The starting design is a 64-residue minibinder of three helices, set against a bacterial YhcG PDDEXK nuclease domain-containing protein.

Target sequence, possibly one domain of the protein: MVEFLGLPGVHAESDLHCALMDRLKQFLIELGRDFCFVGSQYPLQVGGRDFALDLLFFYRGLNCLVAIELKVGRFEPEYLGKLDFYLEALDRNERKRHENPAIGVLLCASRDDEVVEYALNRSLSPALIAEYQTRLPDKALLQAKLHEFYALGTADDPSA

Starting binder sequence: SKKEKSLENLEKFLDMNPEMAEVLVDREELFKKVIDKHMEYDGLKGEFMEEYLEFAKEWLKKNQ

The predicted pose of the binder on its target:
Amino acid sequence: MVEFLGLPGVHAESDLHCALMDRLKQFLIELGRDFCFVGSQYPLQVGGRDFALDLLFFYRGLNCLVAIELKVGRFEPEYLGKLDFYLEALDRNERKRHENPAIGVLLCASRDDEVVEYALNRSLSPALIAEYQTRLPDKALLQAKLHEFYALGTADDPSA
Amino acid sequence: SKKEKSLENLEKFLDMNPEMAEVLVDREELFKKVIDKHMEYDGLKGEFMEEYLEFAKEWLKKNQ
């Protein structure tokens, strides 16, 4: 019996979050050739404080970084504020001059509800906004995958 | 009211993200950019930015 690193016998939401994140990461890596994985639990330092973004990709189709945050549970508007903080940090500290502003993806998964929201820079030109909406994965596809991943991550349910 | 509900949402954001709250209060320009978007989600157009900044500063004092 092992409690390595002093971790408690914790389970539930933390383990589910990890499982969902791993499956989402692999799905995006295999979804076309334009999503380039940069890192998971990606470190960001802002104002001398360390933060960690769930997933960071570079999307060649839009020439921008894509910040991804996944929540186990219902959508709450406050989650978009956290994502906006990360987008500002990326644009200040990581974005290259030739790249478009970073975009964010918030995914919330619960037993019977899946929410996908894109966070975009409010100062984007109309042409770039339209291109983002055309090239980003369909929200319905991501919602369906979240549903599938959630079911797999909670599949300890005995068959009835 | 709409403003009171929005301040409640701001408090939830600060409570959920205390390390981000510390950075935001210390760096006013970053606070304004992030919180302006937060107010838009609540249907406000940045009308109360100074009030939100003071609210966040008081929040930080209480939680340090």
């Amino acid at each position: 019996m092992v409690e390595f690193l002093g971790l408690p016998g914790v389970h539930a939401e933390s383990d589910l979050h990890c499982a969902l994140m791993d499956r989402l990461k692999q799905f995006l890596i295999e979804l076309g050739r334009d999503f380039c994985f940069v890192g998971s639990q990606y470190p960001l330092q802002v104002g001398g404080r360390d933060f960690a973004l769930d997933l960071l990709f570079f999307y060649r189709g839009l020439n921008c970084l894509v910040a991804i945050e996944l929540k186990v549970g219902r959508f709450e508007p406050e989650y978009l504020g956290k994502l906006d903080f990360y987008l500002e940090a990326l644009d200040r500290n990581e974005r290259k001059r030739h790249e478009n502003p970073a975009i964010g993806v918030l995914l919330c998964a619960s037993r019977d509800d899946e929410v996908v929201e894109y966070a975009l820079n409010r100062s984007l030109s109309p042409a770039l906004i339209a291109e983002y909406q055309t090239r980003l994965p369909d929200k319905a596809l991501l919602q369906a995958k979240l549903h599938e991943f959630y079911a797999l991550g909670t599949a300890d349910d005995p068959s009835a | 009211s709409k403003k009171e509900k929005s301040l409640e949402n701001l408090e939830k954001f600060l409570d959920m993200n205390p390390e981000m709250a510390e950075v935001l209060v210390d760096r006013e320009e970053l606070f304004k950019k992030v919180i302006d978007k937060h107010m838009e989600y609540d249907g406000l157009k940045g009308e109360f930015m100074e009030e939100y900044l003071e609210f966040a500063k008081e929040w930080l004092k209480k939680n340090q």

The binder gathers around a target helix running from Pro77 to Arg92. Its first helix meets the end near the target's Glu78, its second covers the target's Val46, Arg49, Phe51 and Phe85, and its third runs past the target's Asp84 and a loop carrying Arg122.

Every structure and outcome here reflects how a prediction model sees the interface, and none comes from an experiment. Each variant is made from and compared with the reference, meaning the best design so far.

## Variant 1: D42S

Q: The binder's Asp42, in the third helix, has no steady contact with the target. What does D42S do?

A: The modelled interface improves, and this variant becomes the reference. Ser42 grazes the target's Pro77, while the binder's Asp36 gains a salt bridge to the target's Arg122. A small, neutral residue may suit this edge, though the contacts do not settle the cause.

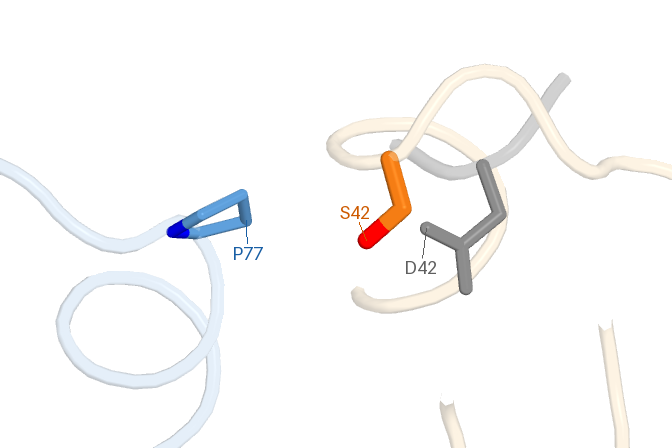
D42S beside the target's Pro77, with the old side chain gray, the new one orange and the target blue. In every panel, a dashed line is a polar contact in that particular model; the text goes by what most predictions agree on, which may be fewer bonds.

## Variant 2: F13I

Q: Phe13, in the binder's first helix, rests against the target's Glu78 and Gly81. How does F13I fare?

A: The modelled interface deteriorates sharply, and the binder can no longer be placed reliably. Glycine leaves a shallow patch on a helix, which a flat ring probably covers better than branched isoleucine can.

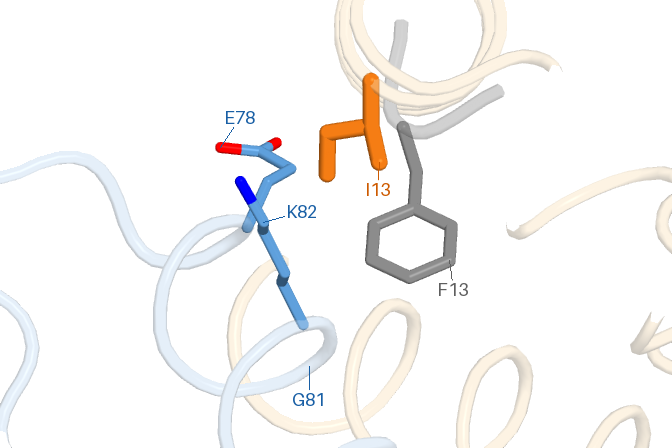
F13I with the target's Glu78, Gly81 and Lys82.

## Variant 3: H38D

Q: His38, in the binder's third helix, lies against the target's Pro77 and Glu78. What follows from H38D?

A: A large deterioration of the modelled interface follows, leaving the binder's position uncertain. Aspartate is shorter and would bring negative charge near Glu78, and either could be responsible.

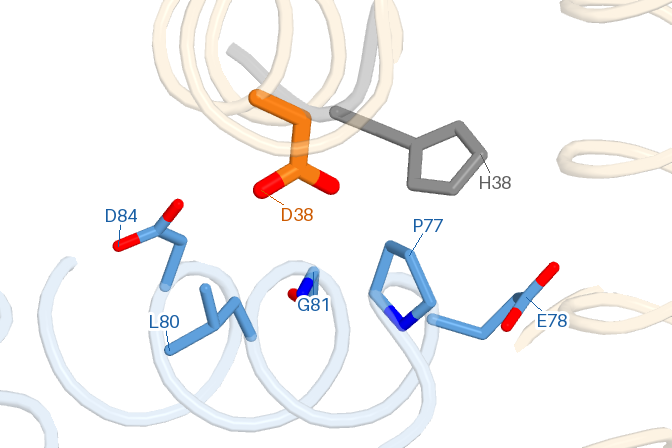
H38D among the target's Pro77, Glu78, Gly81 and Asp84.

## Variant 4: H38S

Q: H38S puts a small, neutral residue in place of the same histidine, beside the target's Pro77 and Glu78. What is the result?

A: Again the modelled interface deteriorates greatly, with no dependable placement. Charge cannot explain both results, so this position likely needs a side chain long enough to reach the target helix.

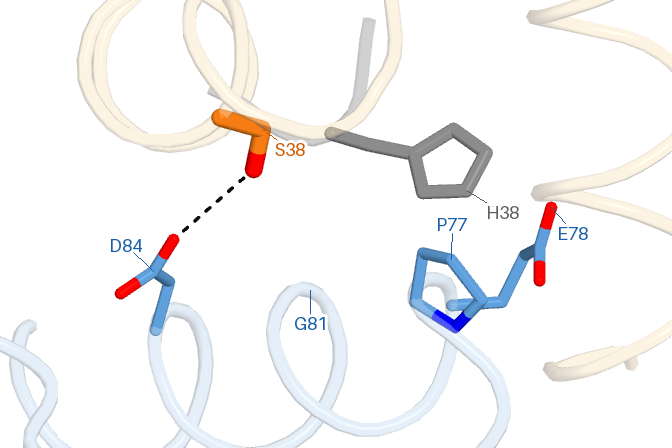
H38S with the target's Pro77, Glu78, Gly81 and Asp84.

## Variant 5: E22G

Q: Glu22, in the binder's second helix, leans on the target's Arg49 and forms a salt bridge with it. What happens with E22G?

A: The modelled interface deteriorates severely, and no trustworthy arrangement emerges. Glycine removes the charge pair and also tends to loosen helices, so both effects may contribute.

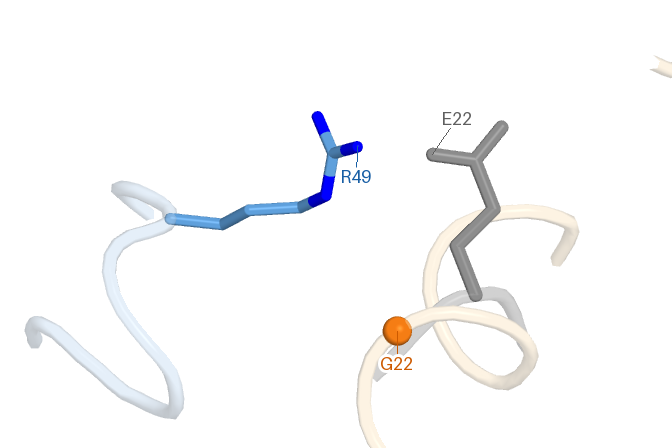
E22G, laid onto the reference's pose, beside the target's Arg49.

## Variant 6: F13D and S42E

Q: The binder's Phe13 covers the target's Glu78 and Gly81, and its Ser42 brushes the target's Pro77. What do F13D and S42E do together?

A: With both, the modelled interface deteriorates steeply, and the binder's placement is unresolved. Trading a ring for an acid near Glu78 is a plausible cause, given F13I, but the two replacements cannot be separated here.

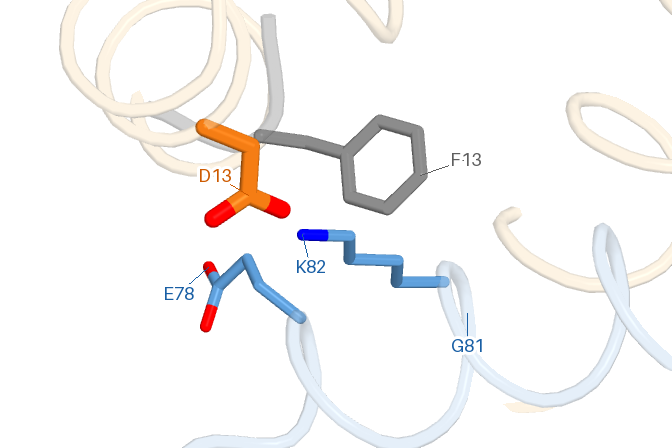
F13D with the target's Glu78, Gly81 and Lys82.

## Variant 7: M20Y and Y41V

Q: Met20, in the binder's second helix, touches the target's Lys82 and Phe85. Tyr41, in its third, touches the target's Leu80 and hydrogen-bonds to Asp84. How do M20Y and Y41V fare?

A: The modelled interface deteriorates greatly, leaving no reliable contacts to read. A rigid tyrosine may crowd the space that flexible methionine fills, and valine lacks Tyr41's reach and hydroxyl. Either or both could matter.

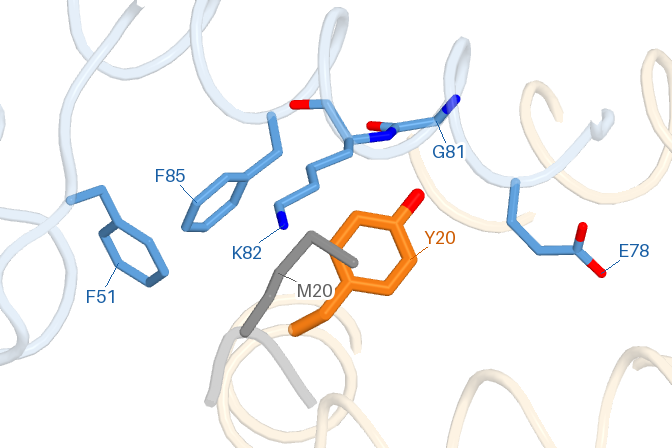
M20Y among the target's Phe51, Lys82 and Phe85.

## Variant 8: N9V and E40S

Q: Asn9, in the binder's first helix, just reaches the target's Glu78, while Glu40, in its third, forms a salt bridge with the target's Arg122. What comes of N9V with E40S?

A: The modelled interface improves, and both replacements join D42S in the reference. Neither new residue touches the target steadily, so the contacts do not explain the gain, and neither can take sole credit.

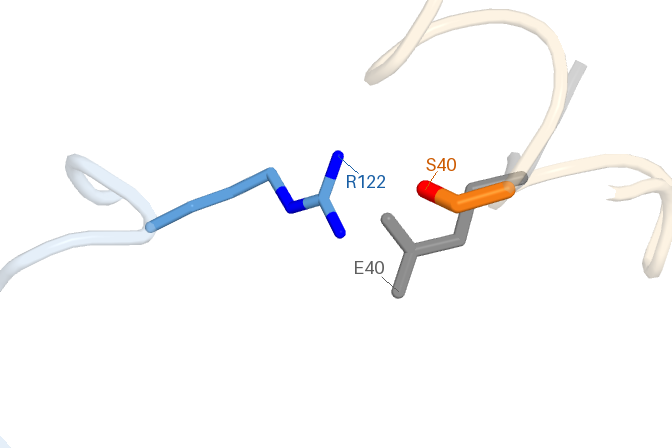
E40S beside the target's Arg122.

## Variant 9: K37R

Q: Lys37, in the binder's third helix, forms a salt bridge with the target's Asp84, lies against its Arg122 and hydrogen-bonds to its Leu120 backbone. What does K37R do?

A: The modelled interface deteriorates. Arg37 keeps the salt bridge and hydrogen bond but loses contact with Arg122, suggesting that its broader tip fits less well between the target's helix and loop.

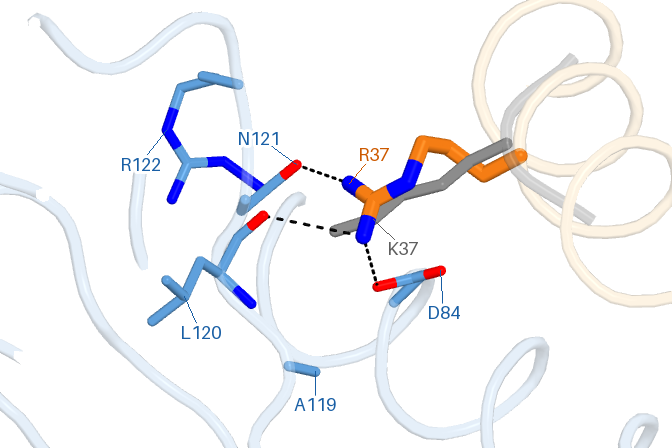
K37R with the target's Asp84, Leu120 and Arg122.

## Variant 10: K37S

Q: How does K37S fare, replacing the same lysine amid the target's Asp84, Leu120 and Arg122?

A: Here too the modelled interface deteriorates. Ser37 hydrogen-bonds to Asp84, but the salt bridge and loop contacts vanish, and the binder's Arg27 sits near the target's Arg92. Serine seems too short to link helix and loop.

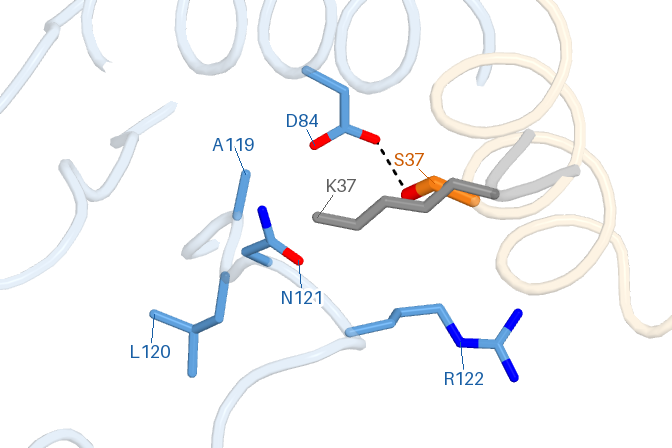
K37S with the target's Asp84, Leu120 and Arg122.

## Variant 11: H38Q

Q: The binder's His38 still rests on the target's Pro77 and Glu78. What happens with H38Q?

A: The modelled interface improves, and H38Q is carried forward. Gln38 keeps contact with Glu78 and hydrogen-bonds to the target's backbone at Pro77 and Gly81. Its neutral amide probably reaches where aspartate and serine cannot. Elsewhere, the binder's Arg27 replaces its Lys33 as the positive charge near the target's Arg92.

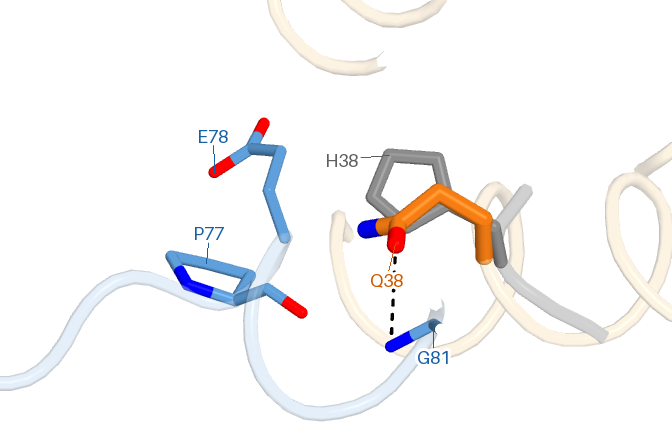
H38Q with the target's Pro77, Glu78 and Gly81.

## Variant 12: L24M

Q: Leu24, in the binder's second helix, sits against the target's Phe85. What is the effect of L24M?

A: The modelled interface deteriorates sharply, with no convincing placement for the binder. Methionine is also hydrophobic, so leucine's compact, branched shape appears to matter against this ring.

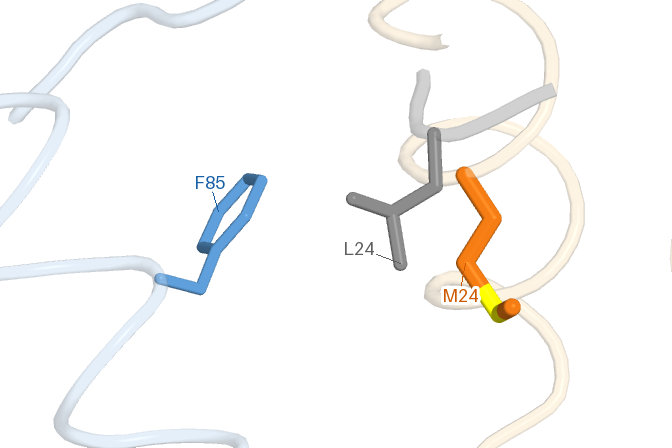
L24M, superimposed on the reference's pose, beside the target's Phe85.

## Variant 13: L24E

Q: What does L24E do at that same contact with the target's Phe85?

A: It too brings a large deterioration in the modelled interface and an uncertain pose. Burying a carboxylate against a phenyl ring would likely strip away its water without supplying a polar partner.

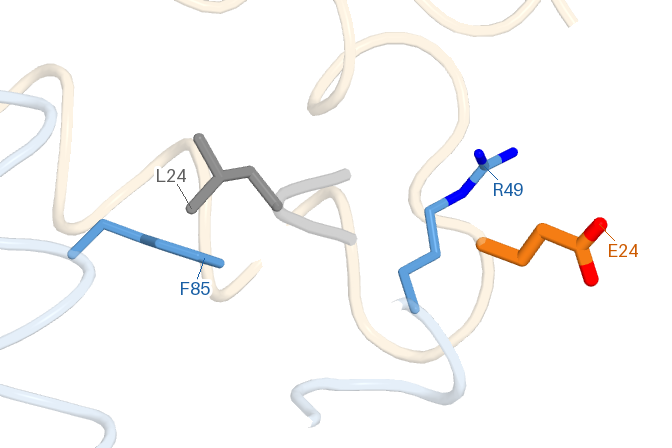
L24E, laid onto the reference's pose, with the target's Arg49 and Phe85.

## Variant 14: R27D

Q: Arg27, in the loop between the binder's second and third helices, lies near the target's Arg92. How does R27D fare?

A: The modelled interface improves, making this the new reference. Asp27 forms a salt bridge with Arg92, and the binder's Leu30 now touches that arginine too. Turning repulsion into attraction is the likely reason.

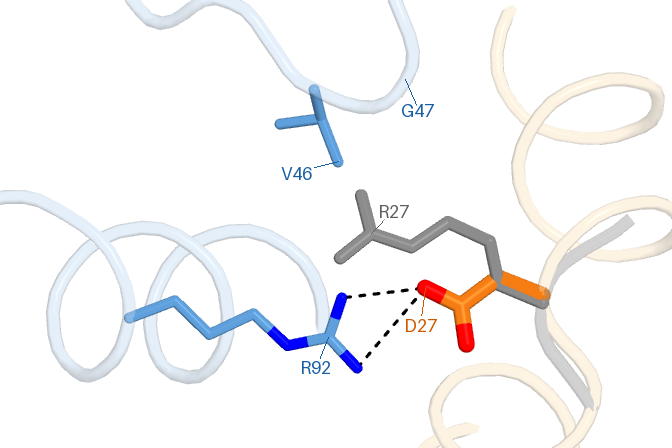
R27D with the target's Val46, Gly47 and Arg92.

## Variant 15: Q38M

Q: The binder's Gln38 touches the target's Glu78 and hydrogen-bonds to its backbone at Pro77 and Gly81. What follows from Q38M?

A: The modelled interface deteriorates greatly. Met38 lies against Glu78 and Gly81 without those hydrogen bonds. Other contacts come and go, and the binder's Lys37 loses its salt bridge to the target's Asp84. Reach alone seems insufficient without a polar tip.

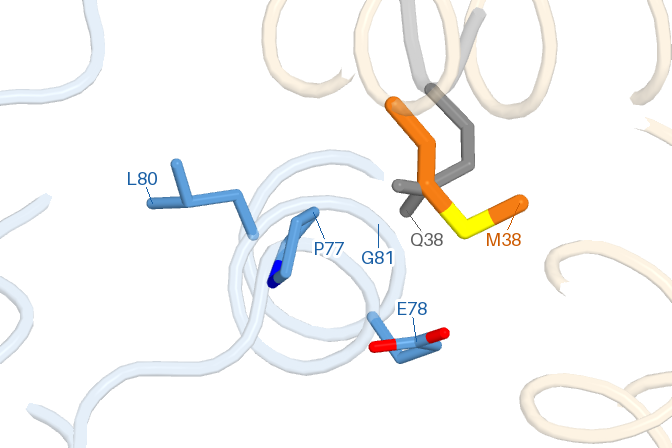
Q38M among the target's Pro77, Glu78, Leu80 and Gly81.

## Variant 16: D36L

Q: Asp36, in the binder's third helix, forms a salt bridge with the target's Arg122. What does D36L do?

A: The modelled interface holds about level, and the reference keeps Asp36. Leu36 only skims Arg122. The salt bridge apparently adds little, perhaps because water competes for both charges.

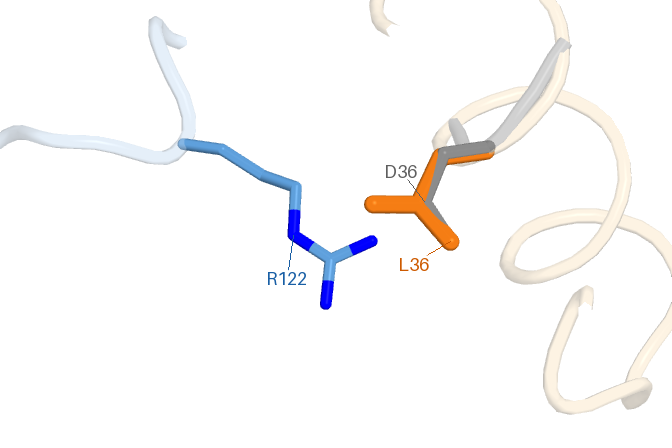
D36L beside the target's Arg122.

## Variant 17: V9I

Q: In the current reference, the binder's Val9 lightly brushes the target's Glu78. What happens with V9I?

A: The modelled interface is essentially unchanged, so Val9 stays. Ile9 makes the same faint contact, which suggests a peripheral position. The binder's Tyr41 loses some packing against the target's Gly81 and Asp84 at no evident cost.

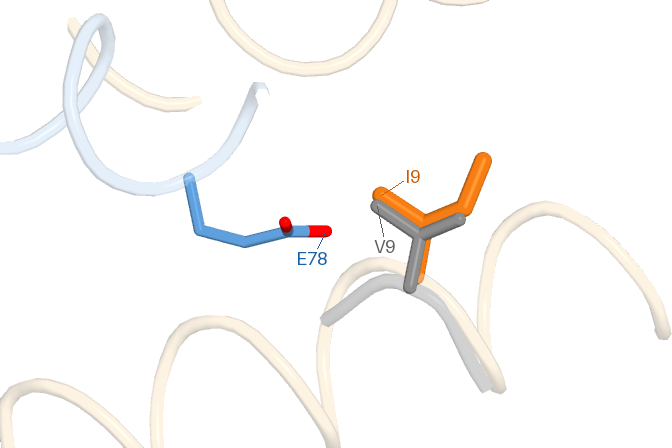
V9I beside the target's Glu78.

## What the target wants

The best design is variant 14, carrying N9V, R27D, H38Q, E40S and D42S. Its modelled interface improves greatly on the start and is predicted with confidence.

Final binder sequence: SKKEKSLEVLEKFLDMNPEMAEVLVDDEELFKKVIDKQMSYSGLKGEFMEEYLEFAKEWLKKNQ

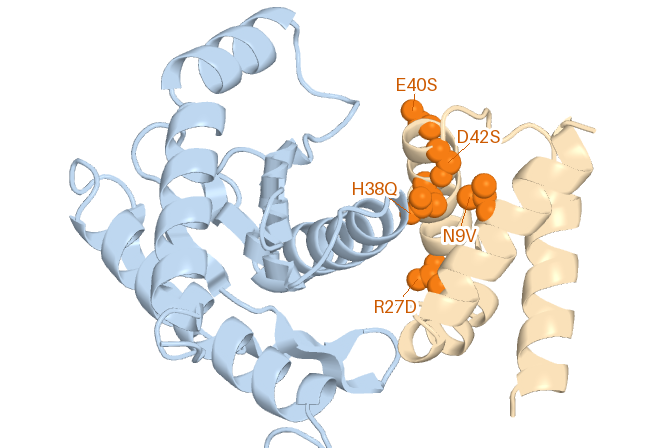
The final complex, with the target pale blue, the binder pale orange and side chains that differ from the start as orange spheres.

The predictions favor a closely fitted hydrophobic center, with the binder's Met20, Val23, Leu24, Leu30 and Val34 around the target's Phe85. They prefer leucine at binder position 24 and a flat ring at 13, over the target's Gly81. The binder's Met20 and Tyr41 look worth keeping, though they are tested only together.

Around that center, the predictions favor specific polar residues on the binder: glutamine at 38 to reach the target's backbone, lysine at 37 to link the target's Asp84 and Leu120, and acids at 22 and 27 to meet the target's Arg49 and Arg92. Binder positions 9, 36, 40 and 42 appear more forgiving.

The predictions disfavor reshaping the hydrophobic contacts at binder positions 13 and 24, putting glycine at 22, exchanging the lysine at 37, using a short or nonpolar residue at 38, and facing the target's Arg92 with another positive charge.